# Reading a Minibinder Interface on a TfoX N-Terminal Domain

## How the starting design sits

The target is a bacterial TfoX N-terminal domain-containing protein, and the binder is a 74-residue helical minibinder. Everything here is computed, not measured: a structure prediction model scores each modelled interface, and those scores decide each effect on binding.

Target sequence: MATRRETADFILHKLGHPERFSVKAMFGEFALYADGRPVAFICDDQLFVKIMPESAALDRCERGHAYPGSKPYYLVSEDMIGSERELPAILLRMAEVLPLPKARRKKASKG

Starting binder sequence: SPMERLLRRLVRMAERLIRRVLGRDDEEIVAAFKEAAIRRLEADGERDYYSDFEIEILFARLVRVVRRRYPRLQ

Structure prediction before any mutation:
């Protein structure tokens, strides 16, 4: 299954701070960015947040795998998206220690 | 879009590998597809166009597309 745009919009709405959070559609799913760094993705209408020291406050979440054999992610429920007041701050702290995506070399798309 | 074309290329590659992976468990199947996809991106000089995070989303989608087309694969 894929992720509906409505789900991505719901998550962005609950996070607030529209100038700091964005989604990018990818392959029928979404990447979630905080201050330009990818901190999470939305797959099958579910929010998967990177596991790192800066996200450890989410350690009560179930773990999810995006595919068999993948590394685990915090699987943040719809209820927690609406009720965890610290979620936006957690994601922004993760972004502070993640590198900005490097500038891609000019596209070789004509190849 | 370029990402949709990439997904279609990888699905076709995975379909050609299906015969070799039938009867294996899900993790072995996904590992085979992932290895082949990464080798293809590296050979085409495209690996650096995508972050590791974007690659994770690609594989999540790839597995779901292949399973829908071959529901007996698992």
């Amino acid at each position: 299954m894929a992720t509906r745009r409505e789900t991505a919009d719901f998550i962005l709405h609950k996070l607030g701070h529209p100038e700091r959070f964005s989604v990018k559609a990818m392959f029928g799913e979404f990447a979630l960015y905080a201050d330009g760094r990818p901190v999470a993705f939305i797959c099958d209408d579910q929010l998967f947040v990177k596991i790192m020291p800066e996200s450890a406050a989410l350690d009560r979440c179930e773990r999810g795998h995006a595919y068999p054999g993948s590394k685990p992610y915090y699987l943040v429920s719809e209820d927690m998206i609406g009720s965890e007041r610290e979620l936006p701050a957690i994601l922004l702290r993760m972004a502070e220690v993640l590198p900005l995506p490097k500038a891609r070399r000019k596209k070789a798309s004509k190849g | 879009s370029p990402m949709e074309r990439l997904l279609r290329r990888l699905v076709r590659m995975a379909e050609r590998l299906i015969r070799r992976v039938l009867g294996r468990d899900d993790e072995e199947i996904v590992a085979a597809f992932k290895e082949a996809a990464i080798r293809r991106l590296e050979a085409d000089g495209e690996r650096d166009y995508y972050s590791d995070f974007e690659i994770e989303i690609l594989f999540a989608r790839l597995v779901r597309v292949v399973r829908r087309r071959y529901p007996r694969l698992q």

The starting design leans on the target mainly through helix 3. There, the binder's I57 rests against M26, E29, A31 and F41 of the target, F53 covers P38, A40, F41 and K50, and L58 sits against F27. Farther along, R64 pairs with D44. Helix 1 adds M3 and L6 near F27, while helix 2 reaches the loop around Y67 and P68. A loop between helices 2 and 3 lies near the target's basic tail, which includes R104, R105 and K106.

Each round changes one residue of the current lead. A mutation is carried forward only if the result is predicted to bind better.

## The middle of helix 3

If we make I57Y, do we lose affinity?

Prediction: Yes, affinity falls, and the starting design remains the current lead. I57 is a mid-sized, greasy side chain packed against M26, E29, A31 and F41 of the target. The model does not place the tyrosine confidently, so its new contacts are unknown. A likely reason for the loss is size: tyrosine is much bulkier than isoleucine and adds a polar hydroxyl.

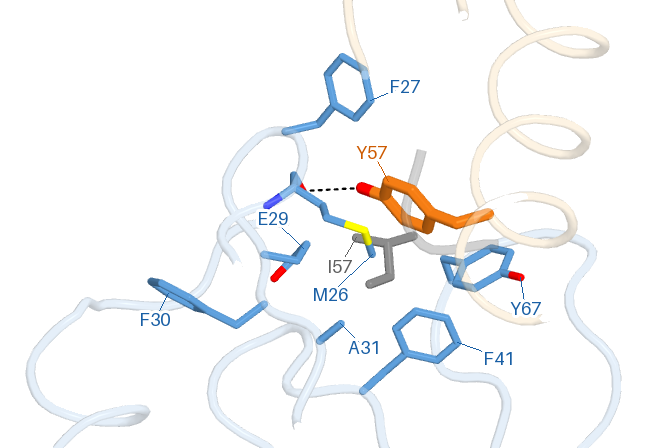
Close-up of I57Y, with the old side chain in gray, the new one in orange and target residues in blue, including M26, E29, A31 and F41. The close-ups each come from a single predicted structure, whose polar contacts are dashed; the description keeps to bonds found in a majority of the models.

Pick the right word for the L58Y variant's binding: stronger or weaker?

Prediction: Weaker. The lead is unchanged. In it, L58 packs on the target's F27, a nonpolar contact on both sides. The position of Y58 is left uncertain, so no replacement contact can be named. Tyrosine is aromatic and could in principle suit a phenylalanine, but it is also larger than leucine and carries a polar group, which may be what counts against it here.

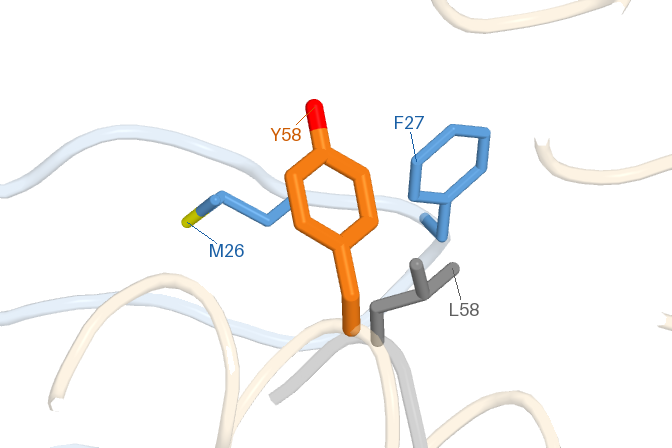
Close-up of L58Y beside target residues M26 and F27.

Does I57V compromise binding relative to the current lead?

Prediction: Yes, it compromises it, and I57 stays. This mutation keeps the side chain nonpolar and branched, but makes it slightly smaller. The original isoleucine touches M26, E29, A31 and F41; the valine's placement is not resolved with confidence. The inference is that the smaller side chain fills this site less well.

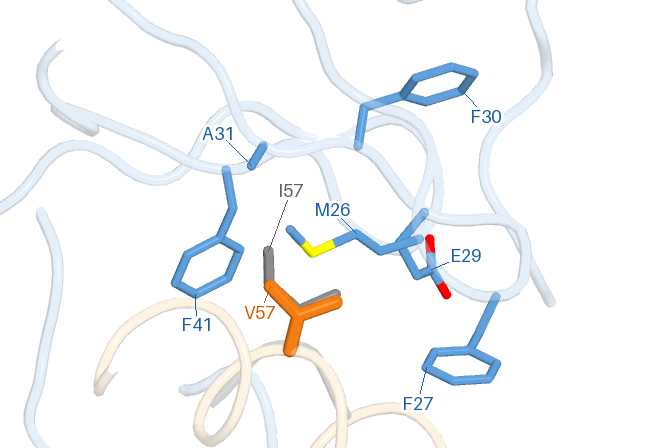
Close-up of I57V with target residues M26, E29, A31 and F41 among those drawn.

## The connecting loop, then helix 3 again

What does D48Q do to the binder's affinity for the target?

Prediction: Nothing meaningful; affinity holds steady, and the lead keeps D48. This loop residue makes only a marginal contact with the target's R104, and Q48 makes no lasting one. The neighboring Y49 also loses a hydrogen bond from its backbone to R104. Glutamine removes a negative charge near a basic residue, yet the computed cost is negligible, which suggests that this contact contributes little.

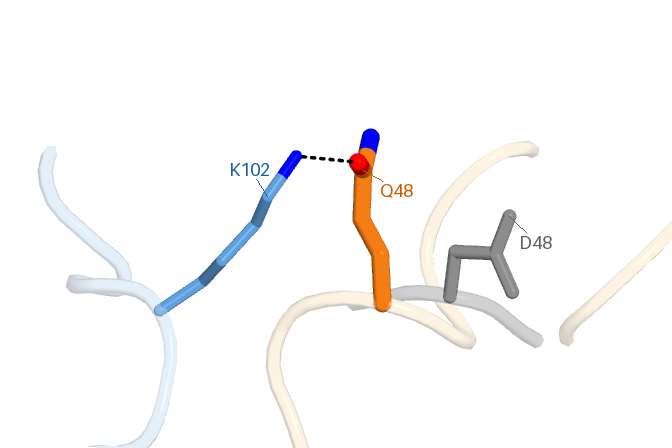
Close-up of D48Q, with the target's K102 drawn.

Predict the consequence of R64Q for target engagement.

Prediction: Probably weaker engagement, so R64 stays in the lead. The arginine does several jobs near the end of helix 3: it packs on the target's D44, forms a salt bridge with it, and hydrogen-bonds through its side chain to the backbone of A66. Where Q64 settles is unclear. Glutamine is polar but uncharged, so it cannot replace the salt bridge, a probable part of the loss.

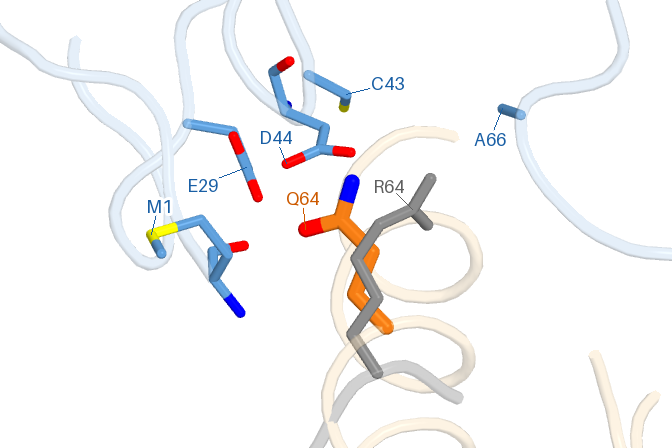
Close-up of R64Q, with target residues including D44 and A66.

If we make L58E, do we lose affinity?

Prediction: Yes, affinity falls, and by a large margin. The lead is unchanged. The position is the same one facing the target's F27, but leucine now gives way to a charged side chain, and the model offers no reliable placement for it. Putting a negative charge against a nonpolar phenylalanine is the likely problem.

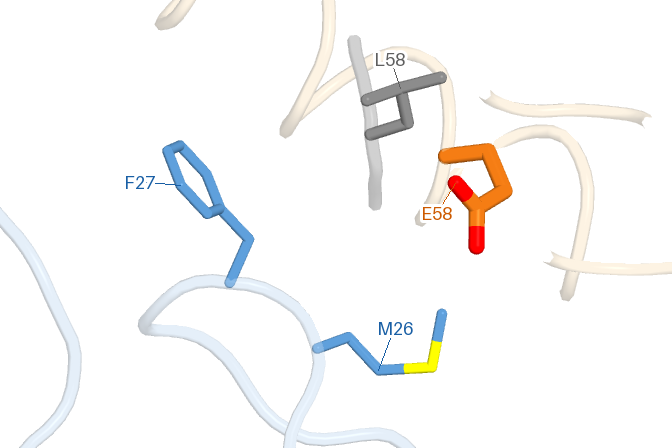
Close-up of L58E beside target residues M26 and F27.

## Helix 1 and the loop

Pick the right word for the M3Q variant's binding: stronger or weaker?

Prediction: Stronger. Q3 is carried forward in a new current lead. Near the start of helix 1, M3 packs on the target's M26 and F27. Glutamine gives up the M26 contact, keeps F27, and adds a hydrogen bond from its side chain to the backbone of F27. That polar bond, which methionine's side chain does not make here, plausibly outweighs the lost packing.

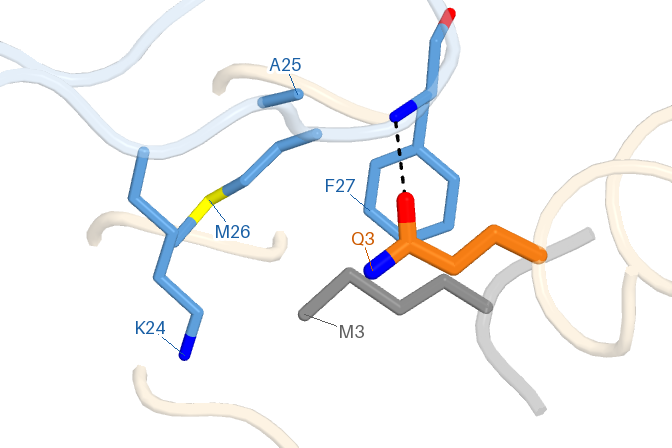
Close-up of M3Q, with target residues including M26 and F27.

Does Y49G compromise binding relative to the current lead?

Prediction: No, it matches it, and Y49 is retained. In this lead, the loop tyrosine packs on R105 of the target. Glycine has no side chain to do that, but its backbone hydrogen-bonds to R104 instead. One modest contact may simply stand in for the other.

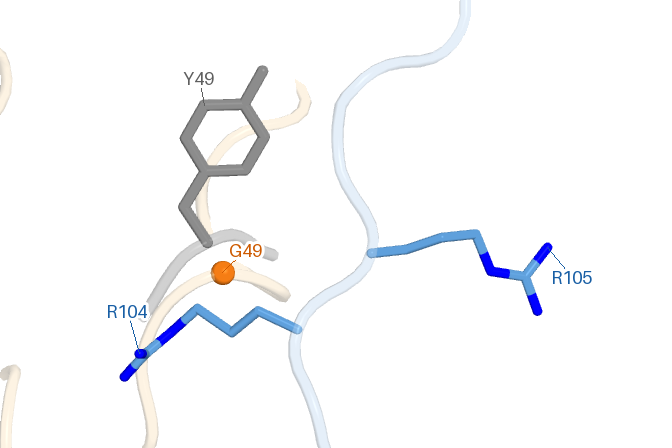
Close-up of Y49G, with target residues R104 and R105.

## Around the target's Y67

What does F59M do to the binder's affinity for the target?

Prediction: Raises it, so M59 joins Q3 in the current lead. Residue 59 lies on helix 3, and both the old phenylalanine and the new methionine pack on the target's Y67. The mutation swaps a rigid aromatic side chain for a flexible, nonpolar one. Since the listed contact is the same before and after, the contacts do not explain the gain.

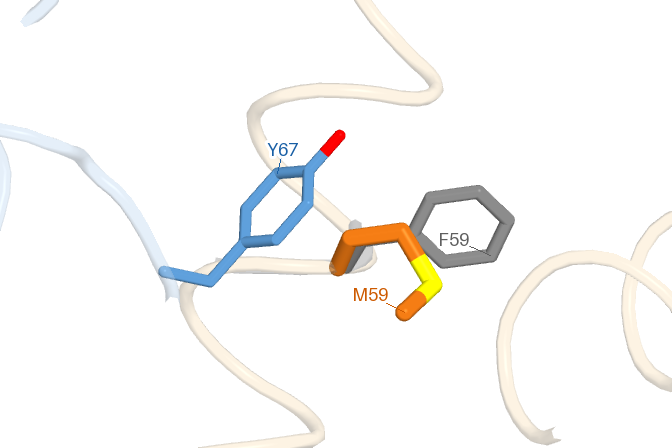
Close-up of F59M beside the target's Y67.

Predict the consequence of K34L for target engagement.

Prediction: Probably weaker engagement; the lead keeps K34. On helix 2, this lysine hydrogen-bonds to the target's Y67. Leucine packs on Y67 but cannot make that bond with its nonpolar side chain, which may contribute to the loss. Nearby contacts shift as well: D26 and E27 no longer pack on P68, E27 also leaves G69, and E56 gains packing on Y73.

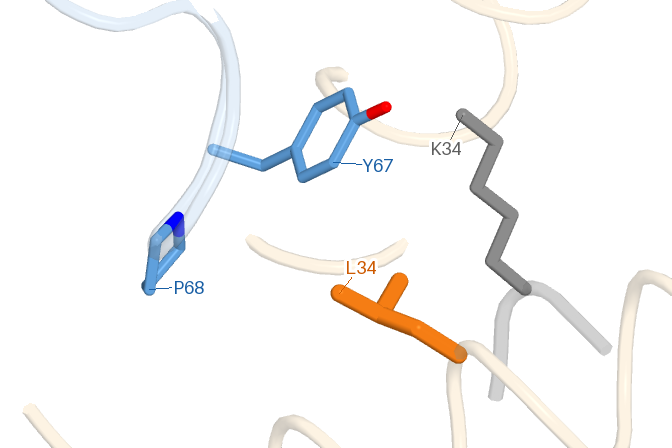
Close-up of K34L, with target residues Y67 and P68.

If we make R40Y, do we lose affinity?

Prediction: No, we gain it. Y40 is carried forward, alongside Q3 and M59. This residue is on helix 2, away from the modelled contacts: neither the arginine nor the tyrosine holds on to any target residue. The change replaces a positive charge with an aromatic ring, but the contacts give no reason for the improvement. Any effect would have to be indirect.

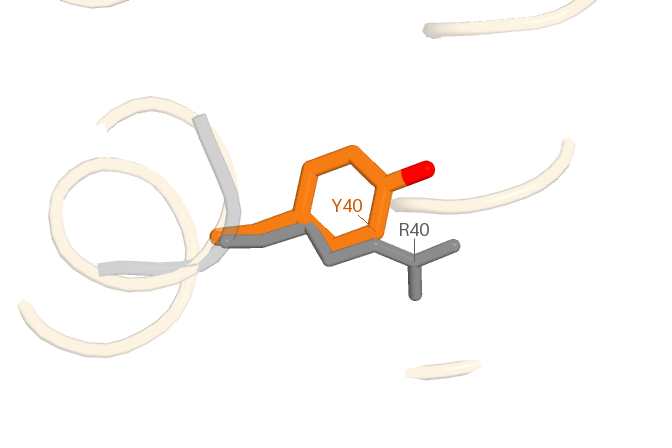
Close-up of R40Y, where no target residue is near enough to be drawn.

Pick the right word for the E56D variant's binding: stronger or weaker?

Prediction: Weaker, and E56 remains. This helix 3 glutamate hydrogen-bonds to Y67 and Y73 of the target and packs on Y67. Aspartate retains all of those contacts in the model, while Y49 in the loop loses its packing on R105. Aspartate has the same charge but a shorter side chain, so the contacts may be less well made, though the contact list cannot show this.

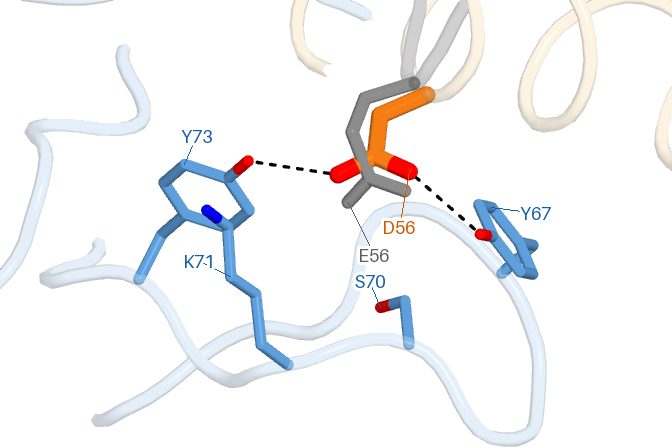
Close-up of E56D, with target residues including Y67 and Y73.

## The loop near the basic tail, and back to helix 3

Does E46I compromise binding relative to the current lead?

Prediction: No, it matches it, so the lead is kept as it is. E46 lies in the loop and has only a glancing contact with the target's K106. Isoleucine, nonpolar and uncharged, makes no stable contact. Opposite charges might suggest a useful pairing here, but the contact appears too slight to matter.

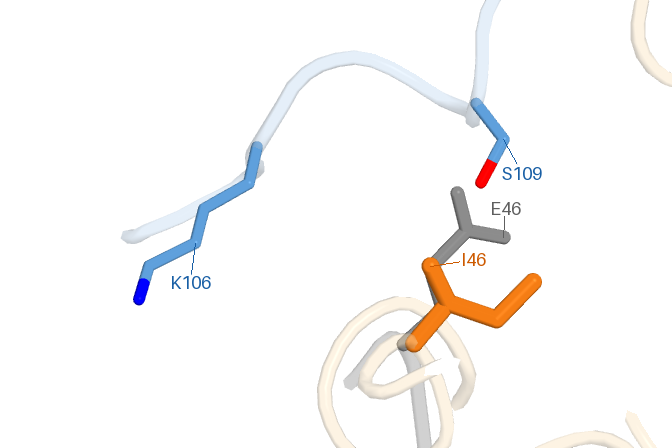
Close-up of E46I, with target residues K106 and S109.

What does E46Q do to the binder's affinity for the target?

Prediction: Nothing meaningful; affinity holds steady, and E46 stays. Glutamine is close to glutamate in size and remains polar, but loses the charge. Once again, the faint contact with K106 disappears without a predicted penalty. The inference is that a negative charge at this position does little for binding.

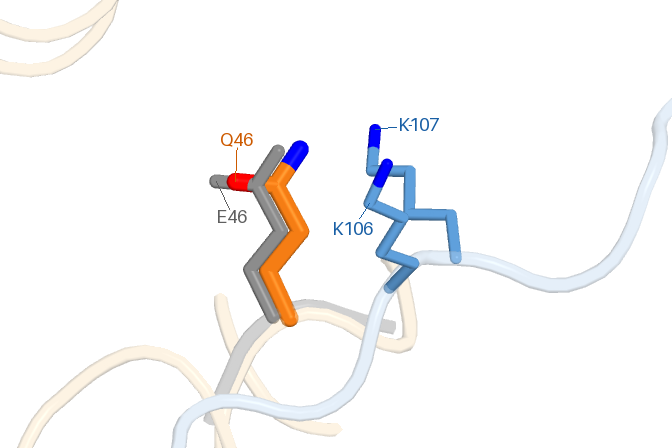
Close-up of E46Q, with target residues K106 and K107.

Predict the consequence of L58Q for target engagement.

Prediction: Probably much weaker engagement, so L58 stays. The leucine's contact is with the target's F27, and the model cannot settle on a position for its replacement. Glutamine is polar yet uncharged, so a full charge is not required for a large loss at this site. Polarity beside a nonpolar phenylalanine is the likely difficulty.

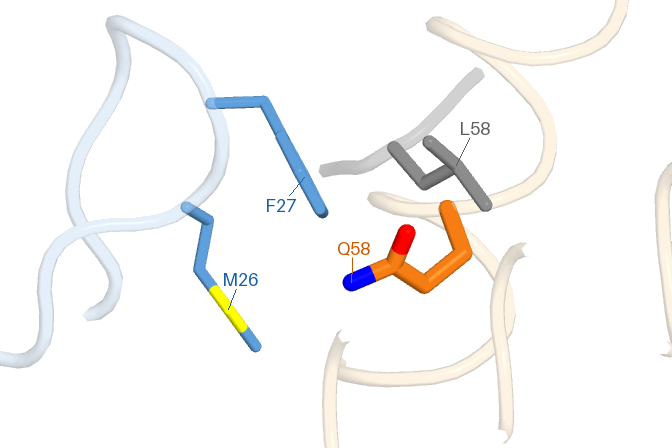
Close-up of L58Q beside target residues M26 and F27.

If we make M59I, do we lose affinity?

Prediction: Yes, affinity falls, and M59 is kept. Both side chains are nonpolar and both pack on the target's Y67. The isoleucine variant even shows a salt bridge between the binder's E54 and the target's K24 that the lead lacks. The contacts therefore do not account for the drop.

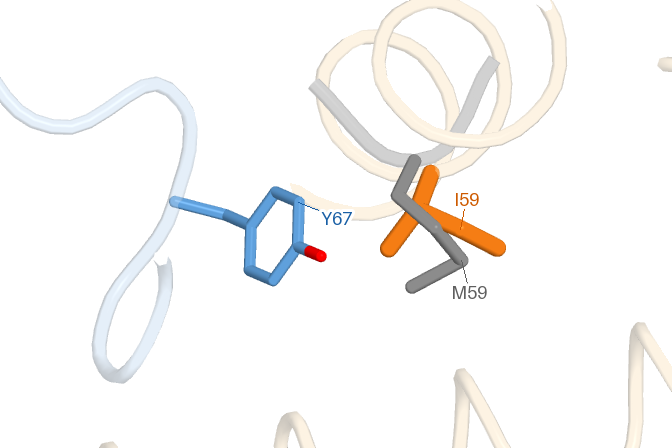
Close-up of M59I beside the target's Y67.

Pick the right word for the Y49E variant's binding: stronger or weaker?

Prediction: Neither; about equal, so Y49 stays. The tyrosine packs on R105 and K106 of the target. Glutamate has only fleeting contact with R104 and K106. Its negative charge is opposite to theirs, but without close, steady contacts that may bring little benefit.

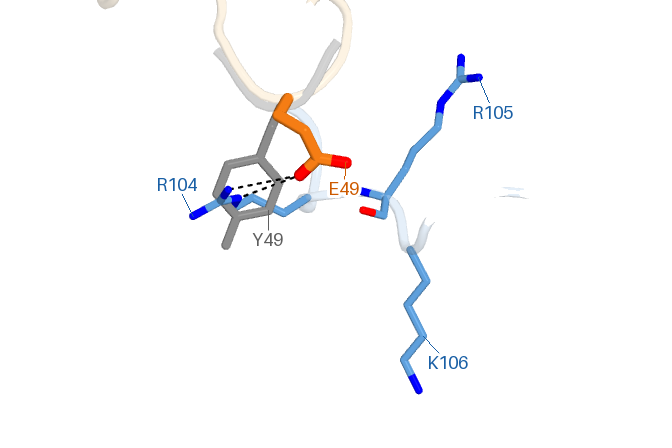
Close-up of Y49E, with target residues R104, R105 and K106.

## The finished interface and what the target wants

The final design carries M3Q, F59M and R40Y, and is predicted to bind far better than the starting design.

Final binder sequence: SPQERLLRRLVRMAERLIRRVLGRDDEEIVAAFKEAAIRYLEADGERDYYSDFEIEILMARLVRVVRRRYPRLQ

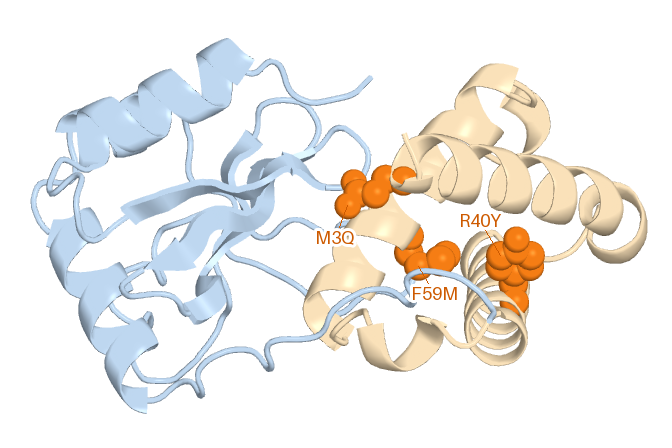
The whole final complex, with the target in pale blue, the binder in pale orange, and the side chains that differ from the start as orange spheres.

The predictions favor a binder whose helix 3 carries most of the interface. Against M26, E29, A31 and F41, position 57 does best with isoleucine: both the larger tyrosine and the smaller valine weaken binding. Against F27, position 58 favors leucine. Tyrosine costs affinity there, and glutamate and glutamine cost far more, so polar side chains are best avoided.

Other positions call for polar groups. Arginine at 64 suits D44 and the backbone of A66, and glutamate at 56 is preferred over aspartate beside Y67 and Y73. Lysine at 34 is favored over leucine near Y67, while glutamine at 3 can bond to the backbone of F27.

Methionine at 59 is preferred over phenylalanine and isoleucine, although all three pack on Y67. Tyrosine at 40 also helps without touching the target. Both preferences remain unexplained by contacts. The loop positions 46, 48 and 49 tolerate every change tried, so they look like poor places to seek affinity through single mutations. F53, L6 and R61 also make contacts in the final model, but they were never varied, so their importance remains an open question.